User: The target is a gamma-butyrobetaine hydroxylase-like N-terminal domain-containing protein from bacteria.

Target sequence: MNQPVKIIEESEREISIVWQDESESRYSAAYLRRSCPCAGCINEWTGEKLLDDTSISDDLTFNGISVVGRYALNFHFSDGHDSGIFSFDFLRKLRSAS

Starting antibody Fv, numbered sequentially along each chain: VH: QVQLVQSGAEVKKPGSSVKVSCKASGGTFNSYYLHWVRQAPGQGLEWMGEILLLFLSADYNQRFKGRVTITADESTSTAYMELSSLRSEDTAVYYCARISGLFSRSALKIWGQGTLVTVSS VL: DIVMTQTPLSLSVTPGQPASISCRSSQSVVNSYGKTYLHWYLQKPGQSPQLLIYEASNRASGVPDRFSGSGSGTDFTLKISRVEAEDVGVYYCMQTLQYPPTFGQGTKLEIK

In silico complex, binder last:
Amino acid sequence: MNQPVKIIEESEREISIVWQDESESRYSAAYLRRSCPCAGCINEWTGEKLLDDTSISDDLTFNGISVVGRYALNFHFSDGHDSGIFSFDFLRKLRSAS
Amino acid sequence: QVQLVQSGAEVKKPGSSVKVSCKASGGTFNSYYLHWVRQAPGQGLEWMGEILLLFLSADYNQRFKGRVTITADESTSTAYMELSSLRSEDTAVYYCARISGLFSRSALKIWGQGTLVTVSS
Amino acid sequence: DIVMTQTPLSLSVTPGQPASISCRSSQSVVNSYGKTYLHWYLQKPGQSPQLLIYEASNRASGVPDRFSGSGSGTDFTLKISRVEAEDVGVYYCMQTLQYPPTFGQGTKLEIK
Repeated sequence: MNQPVKIIEESEREISIVWQDESESRYSAAYLRRSCPCAGCINEWTGEKLLDDTSISDDLTFNGISVVGRYALNFHFSDGHDSGIFSFDFLRKLRSAS
Repeated sequence: QVQLVQSGAEVKKPGSSVKVSCKASGGTFNSYYLHWVRQAPGQGLEWMGEILLLFLSADYNQRFKGRVTITADESTSTAYMELSSLRSEDTAVYYCARISGLFSRSALKIWGQGTLVTVSS
Repeated sequence: DIVMTQTPLSLSVTPGQPASISCRSSQSVVNSYGKTYLHWYLQKPGQSPQLLIYEASNRASGVPDRFSGSGSGTDFTLKISRVEAEDVGVYYCMQTLQYPPTFGQGTKLEIK
């Protein structure tokens, strides 16, 4: 059960999610961009990561953030990339791997 | 354009409960936070709580702990605030209000018209 | 809770003259990244509050440019460069950095 209670814009480059269990996850735009699960970043058939992490600036910012259905966020990054659907389950798992 | 229309004025006796409704029209109901704020006669504004409509999860001002419940019904695009164990000092205008984005801690942009609740013996 | 203190509590202004309202918080309302969670509302007689200024200095849509906000940390100011009759009402500052969000006690503006 990975429901957010609050979604906080900390700056142009960082958001926080407070979860139902009161834990807090913090995500930079660069980190999320490097973790993007879209078909341009991950091969949908093999699971191979296609994105070169070094091509992503540590100074990347969010140009926009929107909700997808009831289950995910879509980020519009300052490099123009906006095709990733980041489920709250996925975001919760990213927090534990960082 | 999102509009918030609240239920009509109520007169209640001490010890009873009141449930105020707030119906949203225009725009997406379940993508935003909705807040409740009250104003006693001749007094300032007091935040009561909020609900994230996406998951129907509520958070409350500790001052009202145990007496306030905030809920919503997506099928009717309506949020509710229920205040129990009413006292005379709960006489106030109750407002619902909404931000125009998904981020908590945002300013309250869209306000309902207010609902007067009068608690008298 | 963060206490928000407004001064003055009442203000009587000749039309066309400037007005200034102060809001002071008991703790900083600025996060570690420099974002300010301080907002201003006007409640006209018999009406719901309406947003004037968000995040200290940004005018809400449709708000005349005679309204401006400034400040940082714990000290904030709302200015009206030329008061008009439609500006009468009670002005509130609000912080949203810490839960619970809290309002100032209000500043009543009247035309003399």

Reply: All structures and binding outcomes here are computed predictions, untested by experiment.

User: Does binding get better or worse with isoleucine in place of VH Leu52 and valine in place of VH Ser104?

Reply: Most likely neither, so the starting design remains the parent sequence. VH Ile52 only grazes the target's Val5, where leucine packs. VH Val104 adds contact with target Ile8 and keeps the backbone pairing with Ile7, but lacks serine's additional hydrogen bond.

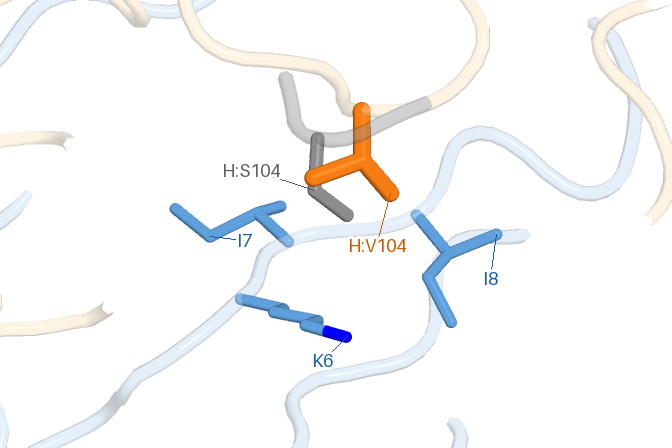
Valine in place of VH Ser104 beside target Lys6, Ile7 and Ile8, with the old side chain gray, the new one orange and target residues blue. These views use one predicted model apiece and draw its polar contacts as dashes; the discussion ignores those that don't recur across predictions.

User: Suppose proline goes in place of VH Leu102 and isoleucine in place of VH Phe103. Is that an upgrade?

Reply: No, more of a wash in the predictions, and neither is kept. In CDR-H3, proline retains target Ile65 and Val67 but loses Ile7 and Ser66, while isoleucine covers the same residues as phenylalanine.

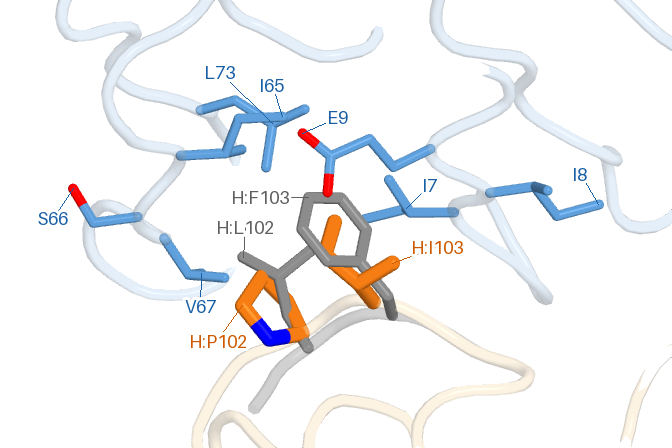
VH Pro102 and Ile103 near target Ile7 to Glu9 and Ile65 to Val67.

User: Which binds more tightly, the parent sequence or a candidate with tryptophan in place of VH Ser57 and lysine in place of VL Asn31?

Reply: The parent sequence, as modelled. There, VH Ser57 brushes target Pro4 and Val5, and VL Asn31 hydrogen-bonds to the target's Glu10 backbone. The candidate cannot be placed reliably, so the cause is unclear.

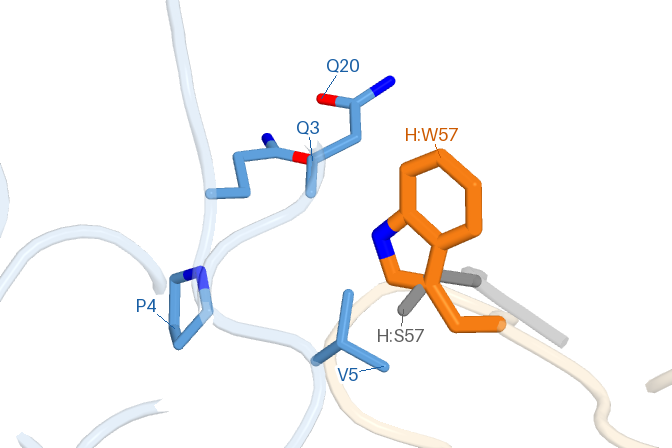
Tryptophan in place of VH Ser57 near target Gln3, Pro4 and Val5.

User: Leucine in place of VH Phe55 and methionine in place of VH Phe103: keep or toss?

Reply: Toss; predicted binding worsens. VH Phe55 lies against target Gln3, Pro4, Arg70 and Phe88, and VH Phe103 against target Ile7 to Glu9 and Ile65. Losing both rings may thin this packing, though the new pose is uncertain.

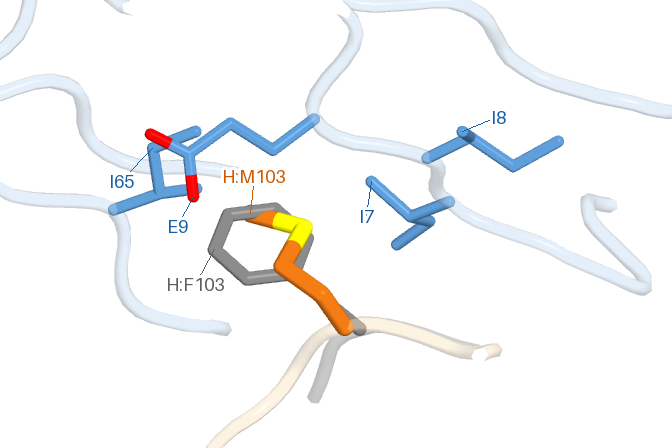
Methionine in place of VH Phe103 near target Ile7, Ile8, Glu9 and Ile65.

User: Is binding better or worse with glutamate in place of VH Leu54 and tyrosine in place of VH Phe55?

Reply: Worse, the prediction says. In CDR-H2, Leu54 rests on target Val67, Arg70 and Phe88. A charge may suit that largely nonpolar patch poorly, but there is no dependable pose to separate the changes.

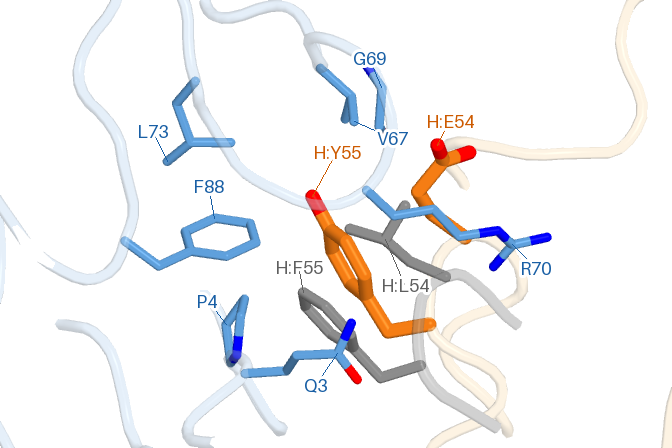
VH Glu54 and Tyr55 near target Pro4, Val67, Arg70 and Phe88.

User: Would phenylalanine in place of VH Leu52, with isoleucine in place of VH Phe103, be an upgrade?

Reply: Yes, a large predicted upgrade, and this becomes the parent sequence. VH Phe52 reaches target Pro4 as well as Val5, while VH Ile103 keeps target Ile8 and Glu9 but gives up Ile7 and Ile65. Aromatic rings pack well against proline, which may explain the gain, although neither change is tested alone.

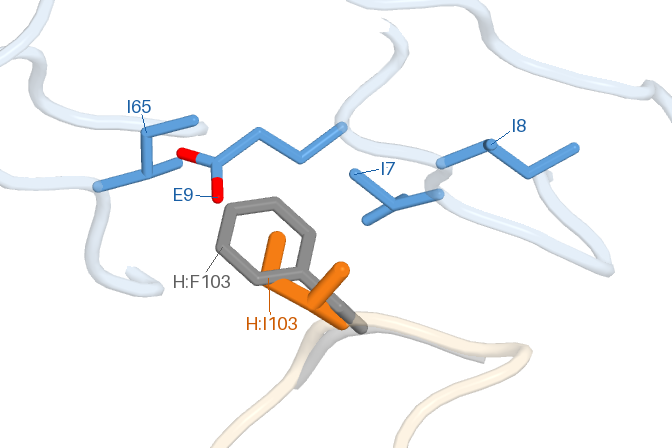
Isoleucine in place of VH Phe103 near target Ile7, Ile8, Glu9 and Ile65.

User: Compare that parent sequence with aspartate in place of both VL Asn31 and VL Tyr33. Which binds more tightly?

Reply: The parent sequence, by a wide computed margin. Its VL Asn31 hydrogen-bonds to target Glu10, and VL Tyr33 covers target Glu10, Ser11, Glu14 and Arg26. The candidate has no trustworthy pose; plausibly the target's glutamates repel the added acids.

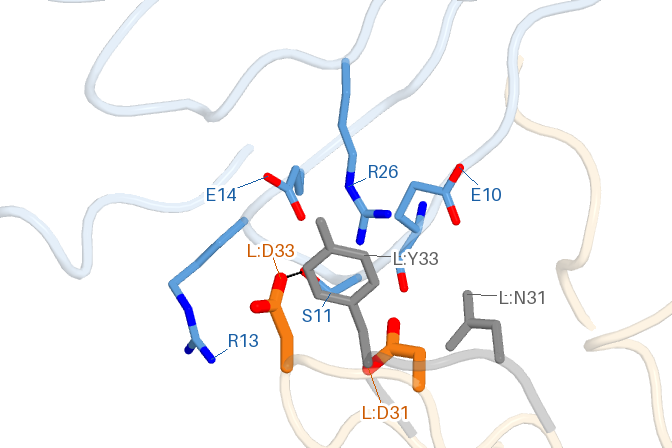
VL Asp31 and Asp33 near target Glu10, Glu14 and Arg26.

User: Leucine in place of VH Phe52 and tyrosine in place of VL Ser32: keep or toss?

Reply: Toss; modelled binding worsens sharply. Leucine holds target Val5 but loses Pro4, consistent with the ring mattering. VL Ser32 skims target Arg26, whereas the tyrosine finds no lasting partner and may share the blame.

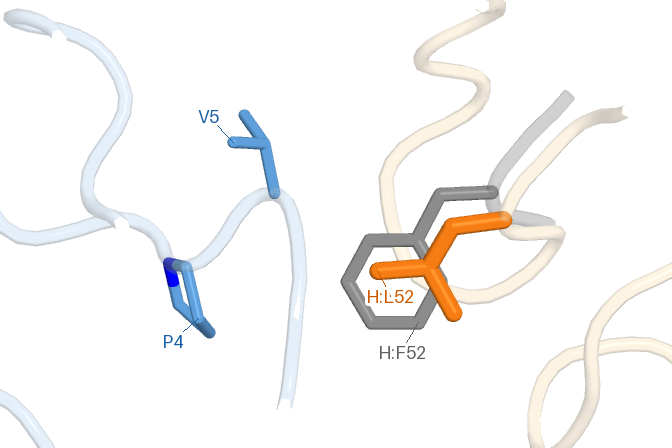
Leucine in place of VH Phe52 beside target Pro4 and Val5.

User: Does binding improve or worsen with phenylalanine in place of VH Tyr33 and tyrosine in place of VH Phe55?

Reply: Neither is expected, so the parent sequence stays. VH position 33 loses its hydrogen bonds to the target backbone at Val5 and Ile7, while VH Tyr55 gains one at Arg70. The lost and gained hydroxyls may offset each other, or simply matter little.

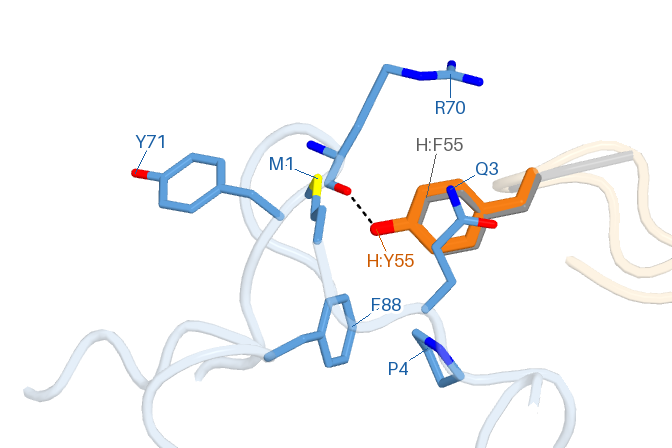
Tyrosine in place of VH Phe55 near target Gln3, Pro4, Arg70 and Phe88.

User: Suppose phenylalanine goes in place of VH Ile103 and arginine in place of VH Ser104. An upgrade?

Reply: No, a large predicted downgrade. Arginine keeps the backbone pairing with target Ile7 but loses serine's extra hydrogen bond and brings positive charge near target Lys6, probably a repulsive arrangement. Phenylalanine trades target Ile8 for Ile7 and Val67.

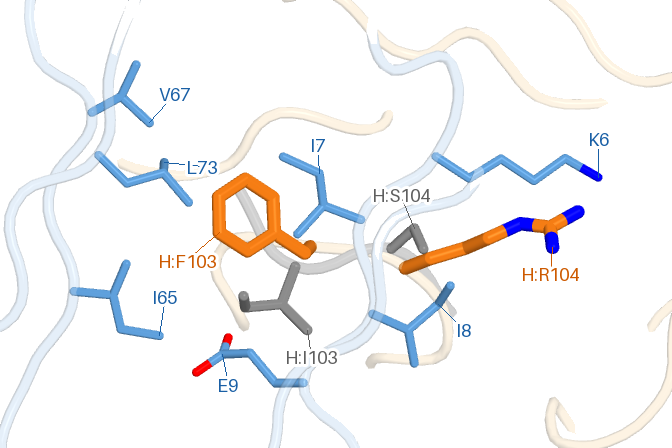
VH Phe103 and Arg104 near target Lys6 to Glu9 and Val67.

User: Which binds more tightly, the parent sequence or a candidate with arginine in place of both VH Tyr32 and VH Ser104?

Reply: The parent sequence is predicted to, by far. The changes remove a ring resting on target Val67 and a small residue beside target Lys6. Repulsion could again contribute, but no reliable pose shows it.

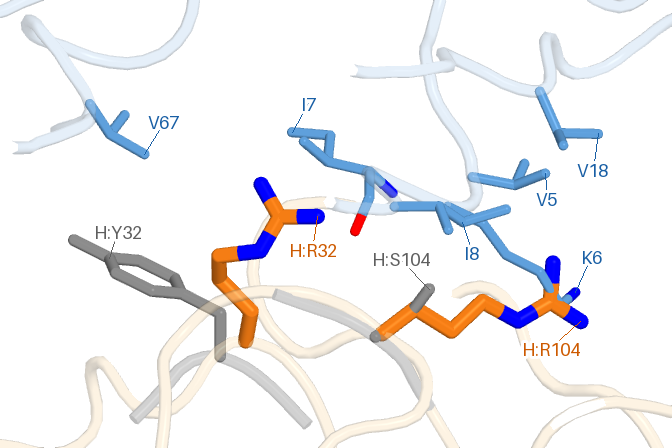
VH Arg32 and Arg104, laid onto the parent sequence's pose, near target Lys6, Ile7 and Val67.

User: Leucine in place of VH Tyr33 and glutamate in place of VH Lys109: keep or toss?

Reply: Keep; predicted binding improves, making this the parent sequence. Neither new residue touches the target consistently, and tyrosine's hydrogen bonds to target Val5 and Ile7 disappear. VH Ile103 picks up target Ile7, but other packing is lost, so the contacts do not explain the gain.

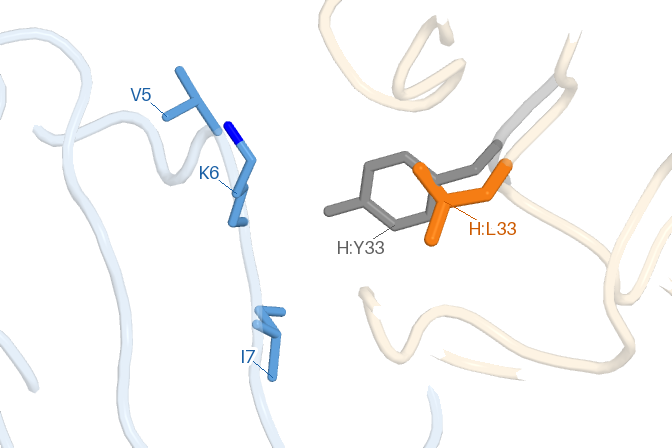
Leucine in place of VH Tyr33 near target Val5, Lys6 and Ile7.

User: Is binding better or worse with valine in place of VH Phe52 and methionine in place of VH Arg105?

Reply: Much worse, by the prediction. Methionine contacts target Ile8 as arginine does, but the short valine loses target Pro4 and scarcely reaches Val5. The missing ring seems the likelier cause, though it is not isolated.

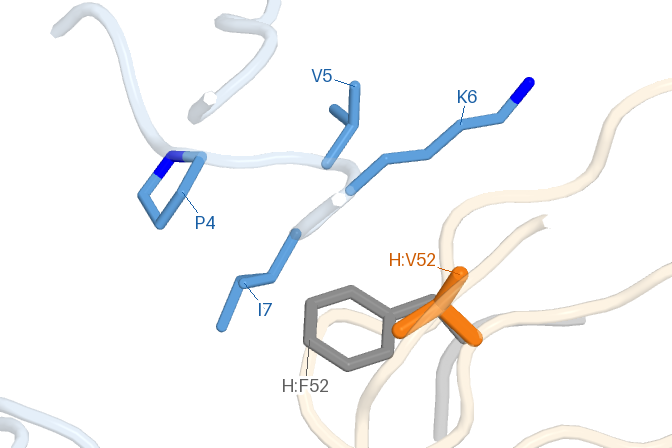
Valine in place of VH Phe52 near target Pro4 to Ile7.

User: Would asparagine in place of both VL Tyr33 and VL Lys35 be an upgrade?

Reply: No, a steep computed downgrade. Both asparagines form hydrogen bonds, but tyrosine's bond to target Arg26 and packing against Glu14 vanish, as does lysine's salt bridge to target Glu9. Small neutral amides apparently cannot replace the ring and charge together.

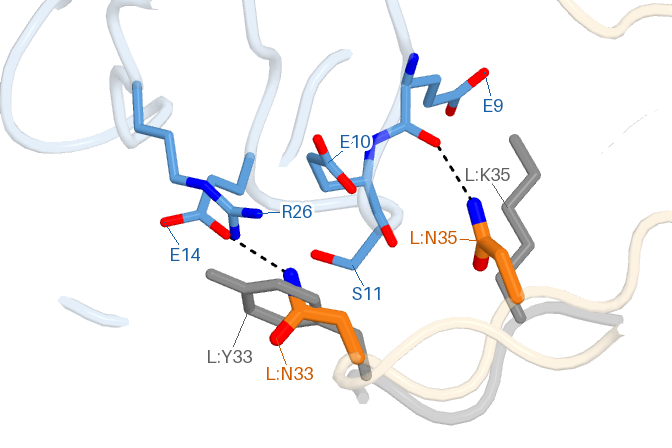
VL Asn33 and Asn35 near target Glu9, Glu10, Glu14 and Arg26.

User: Compare the parent sequence with glutamate in place of VH Leu54 plus phenylalanine in place of VH Ser57. Which binds more tightly?

Reply: The parent sequence is expected to. Glutamate forms a salt bridge with target Arg70 but loses leucine's backbone hydrogen bond there and its contact with Phe88. Phenylalanine settles against target Val5, yet VH Phe52 loses target Pro4. The losses seem to outweigh the gains.

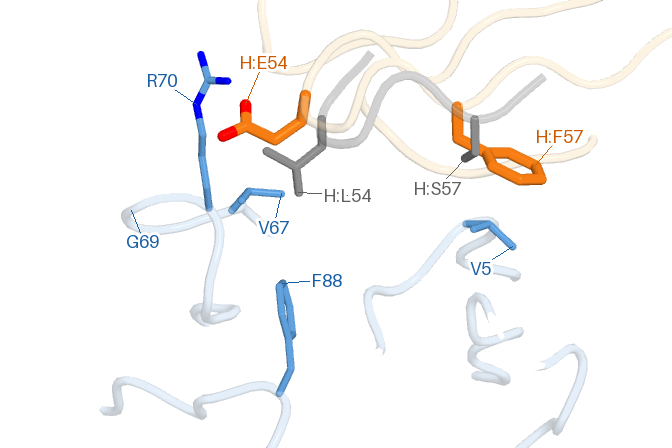
VH Glu54 and Phe57 near target Val5, Val67, Arg70 and Phe88.

User: Aspartate in place of VH Leu54 and valine in place of VL Asn31: keep or toss?

Reply: Toss; predicted binding is far weaker. Aspartate retains only target Val67, losing Arg70 and Phe88, and valine's side chain cannot make asparagine's hydrogen bonds to target Glu10. VH Ile103 also comes away from target Ile7 to Glu9.

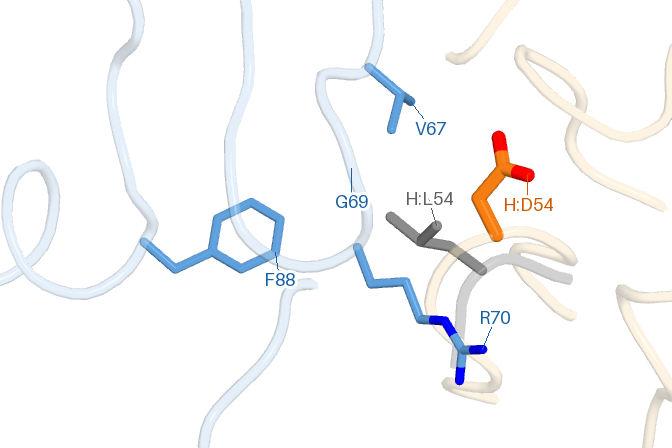
Aspartate in place of VH Leu54 near target Val67, Arg70 and Phe88.

User: Does binding get better or worse with arginine in place of VH Ser57 and proline in place of VH Leu102?

Reply: Worse, as modelled, so neither is kept. Arginine gains packing on target Val5, but proline exchanges target Ile7 and Ile65 for Val67, which VH Tyr32 loses. An earlier candidate tolerates this proline, so the arginine or the altered surroundings may be responsible.

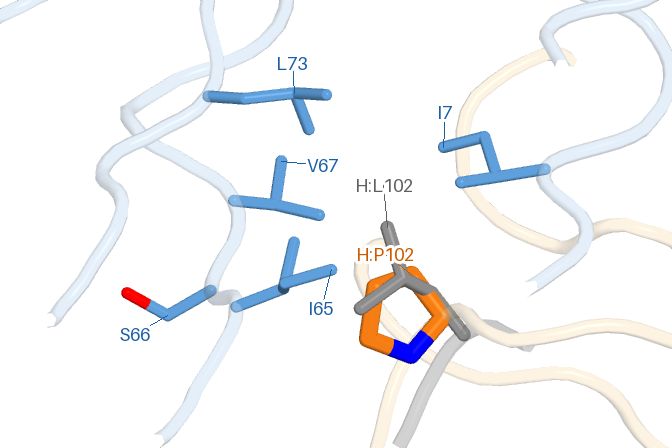
Proline in place of VH Leu102 near target Ile7, Ile65 and Val67.

User: Which design is best overall?

Reply: The one carrying VH Leu33, Phe52, Ile103 and Glu109, with VL unchanged. It is predicted to bind far better than the start, with moderate confidence in its interface.

Final sequence: VH: QVQLVQSGAEVKKPGSSVKVSCKASGGTFNSYLLHWVRQAPGQGLEWMGEIFLLFLSADYNQRFKGRVTITADESTSTAYMELSSLRSEDTAVYYCARISGLISRSALEIWGQGTLVTVSS VL: DIVMTQTPLSLSVTPGQPASISCRSSQSVVNSYGKTYLHWYLQKPGQSPQLLIYEASNRASGVPDRFSGSGSGTDFTLKISRVEAEDVGVYYCMQTLQYPPTFGQGTKLEIK

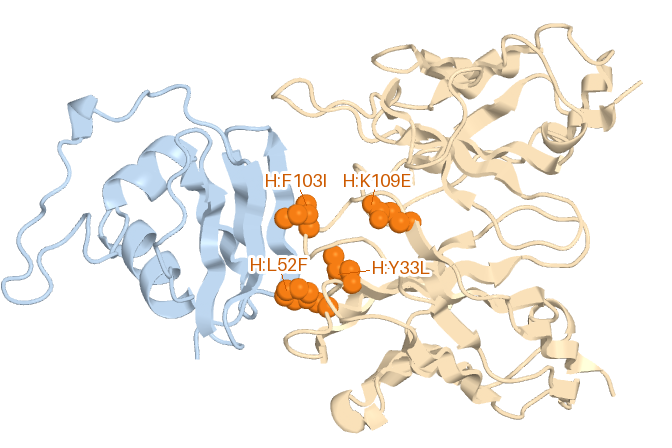
The whole final complex, with the target pale blue, the binder pale orange and side chains that differ from the start as orange spheres.

User: What does this target want from a binder?

Reply: The predictions favor nonpolar packing from CDR-H2: VH Phe52 on target Pro4 and Val5, VH Leu54 on target Val67, Arg70 and Phe88, and an aromatic ring at VH 55. In CDR-H3, they favor hydrophobic VH Leu102 and Ile103 along the target's Ile7 strand, with a small neutral residue at VH 104 pairing with its backbone. On the polar side, VL Asn31, Tyr33 and Lys35 supply an amide, a ring and a positive charge for target Glu9, Glu10, Glu14 and Arg26.

Candidates fare worse with an acid at VH 54, a smaller residue replacing VH Phe52, bulk at VH 57, arginine at VH 104, or replacements of those three VL residues. Because the changes all come in pairs, each preference remains an inference.